# Tuning a nanobody against Peptidase E

The target is Peptidase E, a bacterial enzyme that cleaves peptide bonds. The site of interest is a helical patch flanked by acidic loops and a strand, and the binder is a nanobody. Every structure and every change in binding described here is computed, not measured.

Target sequence: MTKQIIAIGGGGFGRDPGKGIIENYILKQAKTKKPNICFIPTATGDNEEYKKNYYSTFSKLNCNPTHLDFFKRTPDLEKLIEDQDVIFVGGGNTKSMLAVWKDWGLDIYLKEAYERGVVMSGVSAGAICWFEKGITDSWSNDLRIMDCLGFVKGNCCPHYDEEPERRPTVAKFLSEQLLDSCLTIEGESALHMKDGKVFSSIAFRKGKRSYLVNIKNKEIIETPFDSVDISSN

Starting nanobody: QVQLQESGGGLVQPGGSLRLSCAASGFTFRDADMSWVRQAPGEGREWVSSILKNKDLSYYADSVKGRFTIARDNVKNTLYLLMDSLKSDDTAVYYCARPKDKDTPEPSWGQGTQVTVSS

Residues are numbered sequentially along each chain, not by an antibody scheme. In the starting model, the binder's CDR2 loop lies against target helix residues R167, P168 and A171 and strand residue I220. Its CDR3 loop meets target P164 and E165.

## The CDR3 edge and the CDR2 face

The first candidate carries K102E, which reverses the charge of a CDR3 lysine that only grazes target N141. Its predicted affinity is lower than that of the starting design, which remains the current lead. The variant cannot be placed reliably on the target, so its contacts are unknown. The lysine's faint contact explains little, though added negative charge may be unwelcome near the target's acidic loops.

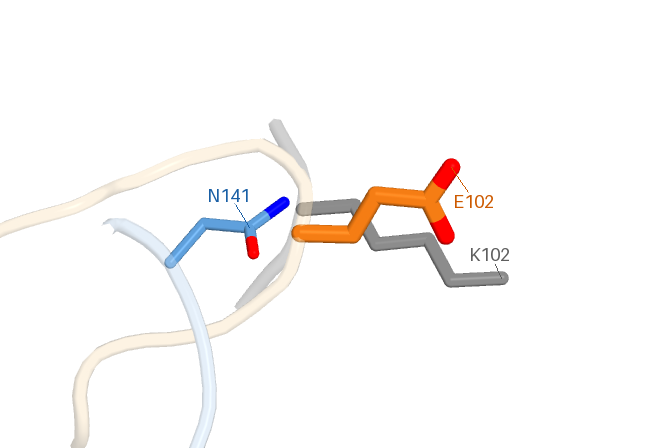
K102E beside target N141, with the old side chain in gray, the new one in orange and the target in blue. These views use one predicted model apiece and draw its polar contacts as dashes; the text counts only contacts that most of the models share.

Y59I replaces a CDR2 tyrosine that rests against target R167, A171 and I220 and hydrogen-bonds to the R167 backbone. With this mutation, modelled binding appears diminished. No dependable arrangement of the complex emerges. Isoleucine is hydrophobic, but its short, branched shape probably cannot cover the surface that the broad ring does.

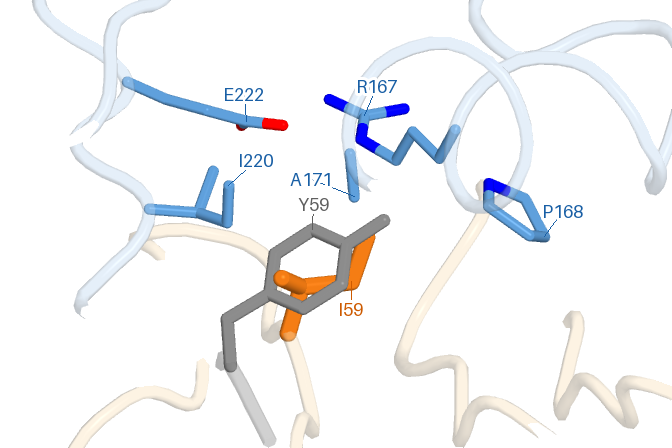
Y59I among target R167, P168, A171, I220 and E222.

L52S puts serine in place of the CDR2 leucine that covers target P168 and A171. The predicted verdict on binding: worsened. Where the serine would sit is uncertain. Proline and alanine offer mostly hydrocarbon surface, for which a small polar side chain is likely a poor partner.

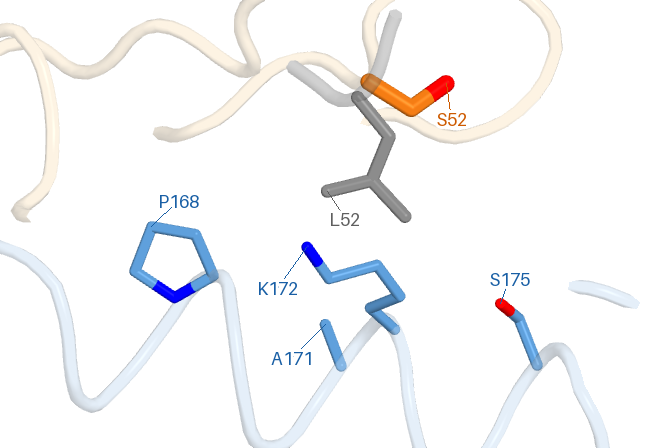
L52S laid onto the earlier design's pose, with target P168, A171, K172 and S175.

Consider L57I+D101S. In CDR2, L57 leans on target I220, while D101 in CDR3 just brushes target N141. Relative to the current lead, computed affinity is lowered. The model offers no trustworthy contacts. Moving the branch point of residue 57 may spoil its fit, but either mutation could be responsible.

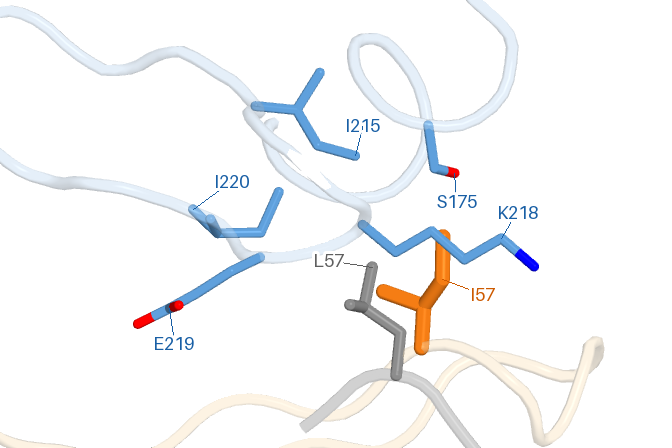
L57I near target S175, I215, K218, E219 and I220.

Y59F+K100R removes the hydroxyl from the tyrosine bonded to the target's R167 backbone, and exchanges the CDR3 lysine paired with target E165 for arginine. After these mutations, the binder is predicted to bind tighter, and this candidate becomes the current lead.

F59 still lies against target R167, A171 and I220 without the hydrogen bond, which suggests that the ring matters more than the hydroxyl. R100 keeps the salt bridge to target E165, and its broad, charged tip may suit this acidic region better. Neither mutation is tested alone, so the credit belongs to the pair.

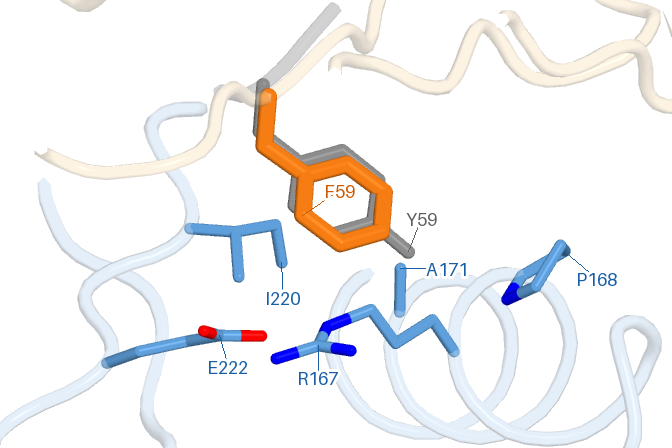
Y59F with target R167, P168, A171, I220 and E222.

## Along the target's strand and helix

L57Q introduces an amide where the binder's leucine meets I220 on the target strand. In the prediction, this candidate performs far worse than the current lead. Its position on the target is unresolved. A plausible cause is the loss of a hydrophobic pairing, since glutamine gains little by leaving water to sit against isoleucine.

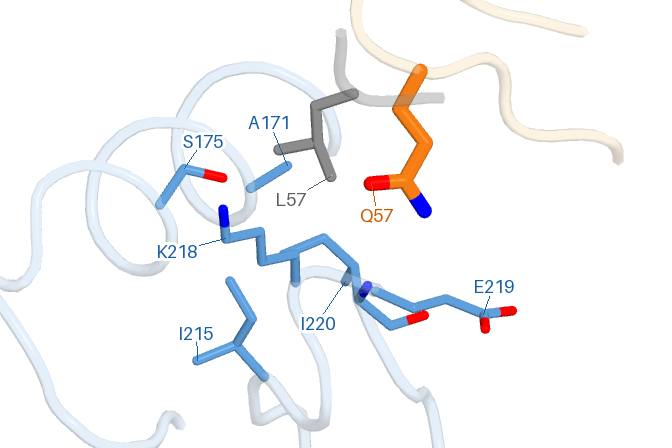
L57Q with target I220 and nearby A171, S175, I215, K218 and E219.

L52D+D101Q alters the leucine that, in the current lead, touches target P168, A171 and K172, along with the aspartate that skims target N141. The variant's computed affinity is far lower. No reliable complex forms in the model. D52 could in principle pair with target K172, but the cost of burying a charge against nonpolar surface may dominate. The share due to D101Q cannot be separated.

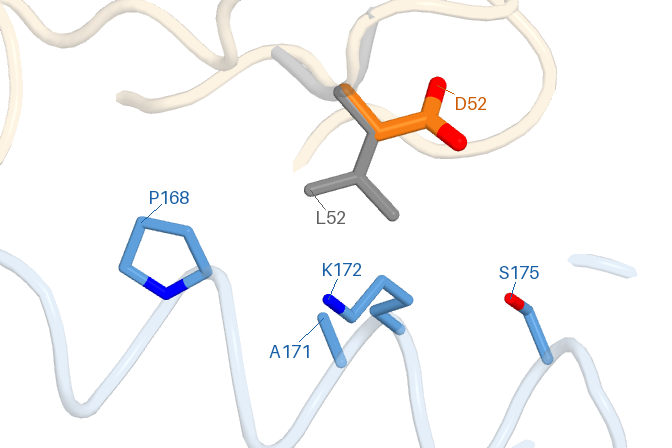
L52D superimposed on the earlier design's pose, beside target P168, A171, K172 and S175.

P99W swaps a CDR3 proline, seated against target P164 and E165, for tryptophan. In its presence, predicted binding appears greatly diminished. The new contacts cannot be established, but there is probably too little room for so large a ring where CDR3 meets the start of the helix.

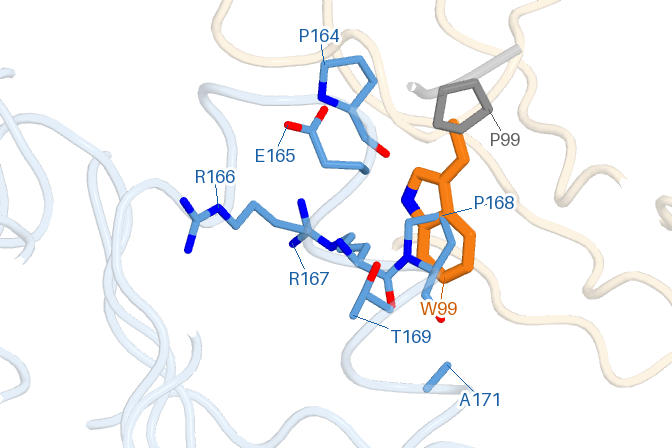
P99W laid onto the earlier design's pose, with target P164 through T169 and A171.

L52N places a neutral amide where the binder's leucine contacts target P168, A171 and K172. The computed verdict: binding is much worsened. The variant has no well-defined placement. Asparagine is uncharged and not much smaller than leucine, so lost hydrophobic contact is the likeliest explanation.

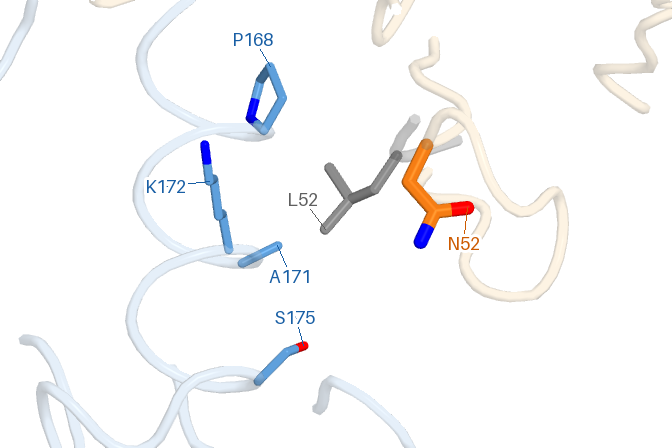
L52N facing target P168, A171, K172 and S175.

## The target's loops and the neighboring CDR2 patch

Consider R100G, which removes the CDR3 side chain that lies along target E165 and forms a salt bridge with it. Expected affinity falls far below that of the current lead. The resulting geometry is uncertain. Glycine supplies neither charge nor side-chain surface, so the loop presumably loses an anchor.

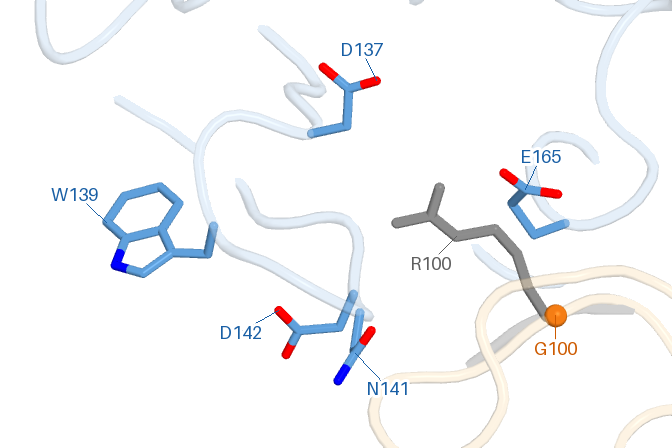
R100G overlaid on the earlier design's pose, with target D137, W139, N141, D142 and E165.

L52I+L57E changes both CDR2 leucines, the first set against target P168, A171 and K172, the second against target I220. Afterward, the binder is predicted to bind much more loosely. No credible contacts are available. Glutamate would bring charge to a hydrophobic contact, and isoleucine may fit the helix differently from leucine, but this candidate cannot distinguish those effects.

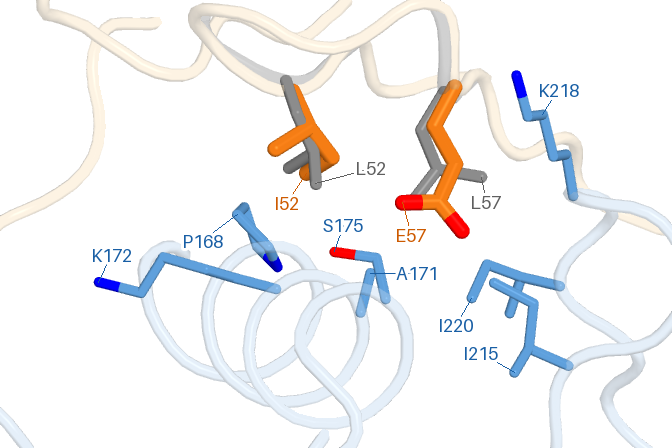
L52I+L57E laid onto the earlier design's pose, with target residues including P168, A171, K172 and I220.

P107M replaces the CDR3 proline that nestles against target P164. In modelled binding, the variant does far worse than the current lead. It finds no convincing position on the target. Proline restrains the backbone while presenting a compact nonpolar surface, and flexible methionine may give up both advantages.

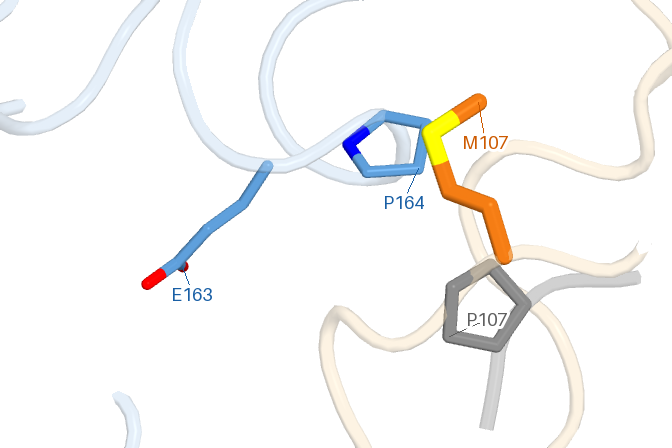
P107M superimposed on the earlier design's pose, next to target E163 and P164.

## Where CDR2 and CDR3 flank the helix

F59M+P99H exchanges the ring lying on target R167, A171 and I220 for a flexible chain, and the proline at target P164 and E165 for histidine. Predicted affinity is lower than that of the current lead.

The binder shifts on the target. H99 still meets target P164 and E165, but M59 makes only glancing contact with target P168 and K172. Binder D33 and L52 come away from target P168, and L52 also leaves A171. Meanwhile, binder W47 reaches target P168, binder A97 meets target P164, and binder D62 approaches the like-charged target E219. Loosened CDR2 packing and charge repulsion could explain the decline, though neither mutation can be singled out.

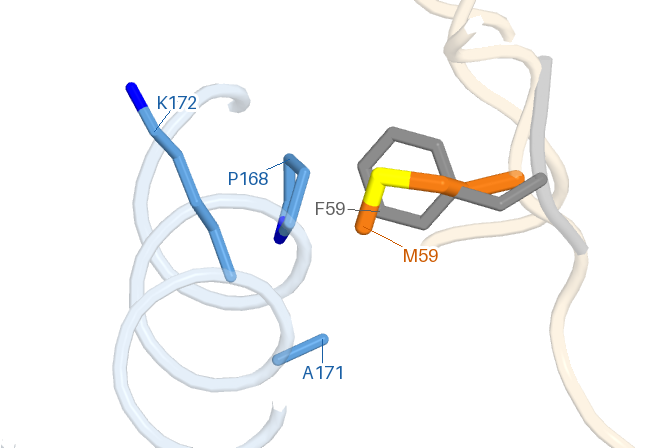
F59M with the old binder laid onto the new pose, near target P168, A171 and K172.

P99G removes the proline ring that contacts target P164 and E165. With glycine here, predicted binding appears greatly enhanced, and the candidate becomes the current lead, retaining Y59F+K100R.

G99 itself hardly reaches those target residues, but its neighbors gain. Binder R100 adds a backbone hydrogen bond to target E165, and the main chain of binder D101 bonds to that of target N141. Glycine probably frees CDR3 to settle against the target, without the bulk of tryptophan or histidine. A residue can thus lose contact while improving the loop around it.

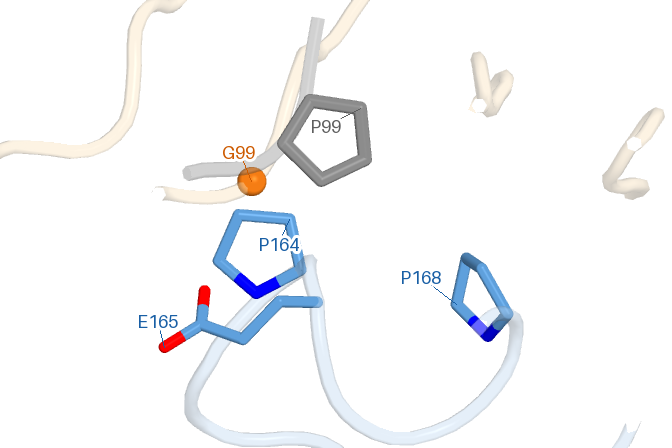
P99G beside target P164, E165 and P168.

L57Y+F59H puts tyrosine at the CDR2 contact with target I220, and histidine in place of the ring spanning target R167, A171 and I220. The predicted verdict on binding: sharply worsened. The complex is too uncertain to read contacts from. Tyrosine may crowd the strand, and histidine may be too small and polar for this patch, but their separate effects are unknown.

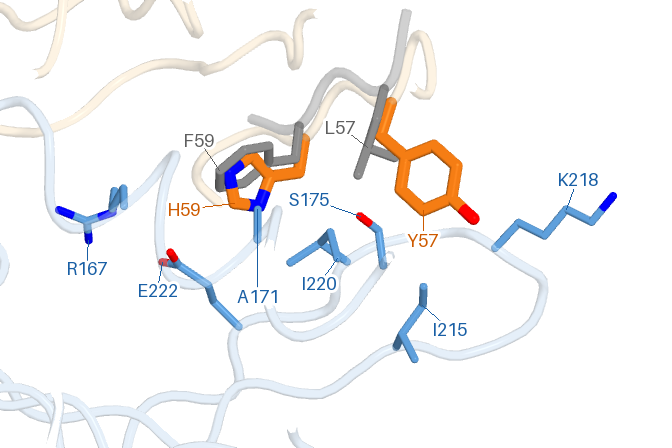
L57Y+F59H among target R167, A171, S175, I215, K218, I220 and E222.

## The interface as a whole

The best design carries Y59F+P99G+K100R. It is predicted to bind far better than the starting nanobody, and its interface is modelled with confidence.

Final sequence: QVQLQESGGGLVQPGGSLRLSCAASGFTFRDADMSWVRQAPGEGREWVSSILKNKDLSFYADSVKGRFTIARDNVKNTLYLLMDSLKSDDTAVYYCARGRDKDTPEPSWGQGTQVTVSS

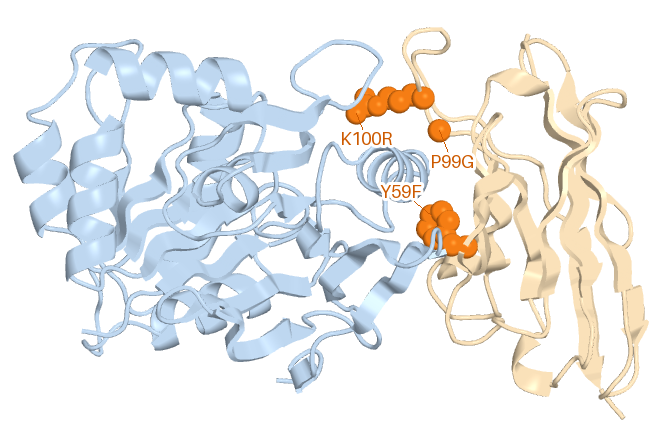
The whole final complex, with the target in pale blue, the binder in pale orange and side chains that differ from the start as orange spheres.

The predictions favor a hydrophobic CDR2 face: L52 on target P168, A171 and K172, L57 on target I220, and a phenyl ring at position 59 spanning helix and strand. Every candidate that replaces either leucine fares worse, with the clearest evidence against polar substitutes. Around this face, binder D33 rests on target P168 and binder W47 on target R167, though neither is varied.

In CDR3, the predictions favor glycine at 99 followed by arginine at 100. In the final model, R100 forms salt bridges with target D137, E163 and E165, while the backbones of binder D101 and K102 hydrogen-bond to that of target N141. Proline is preferred at 107, where it joins framework W109 against target P164.

The changes to avoid, by these predictions, are polar or charged side chains on the CDR2 face, bulk at 99, loss of the positive side chain at 100, negative charge at 102 and a long, flexible side chain at 107.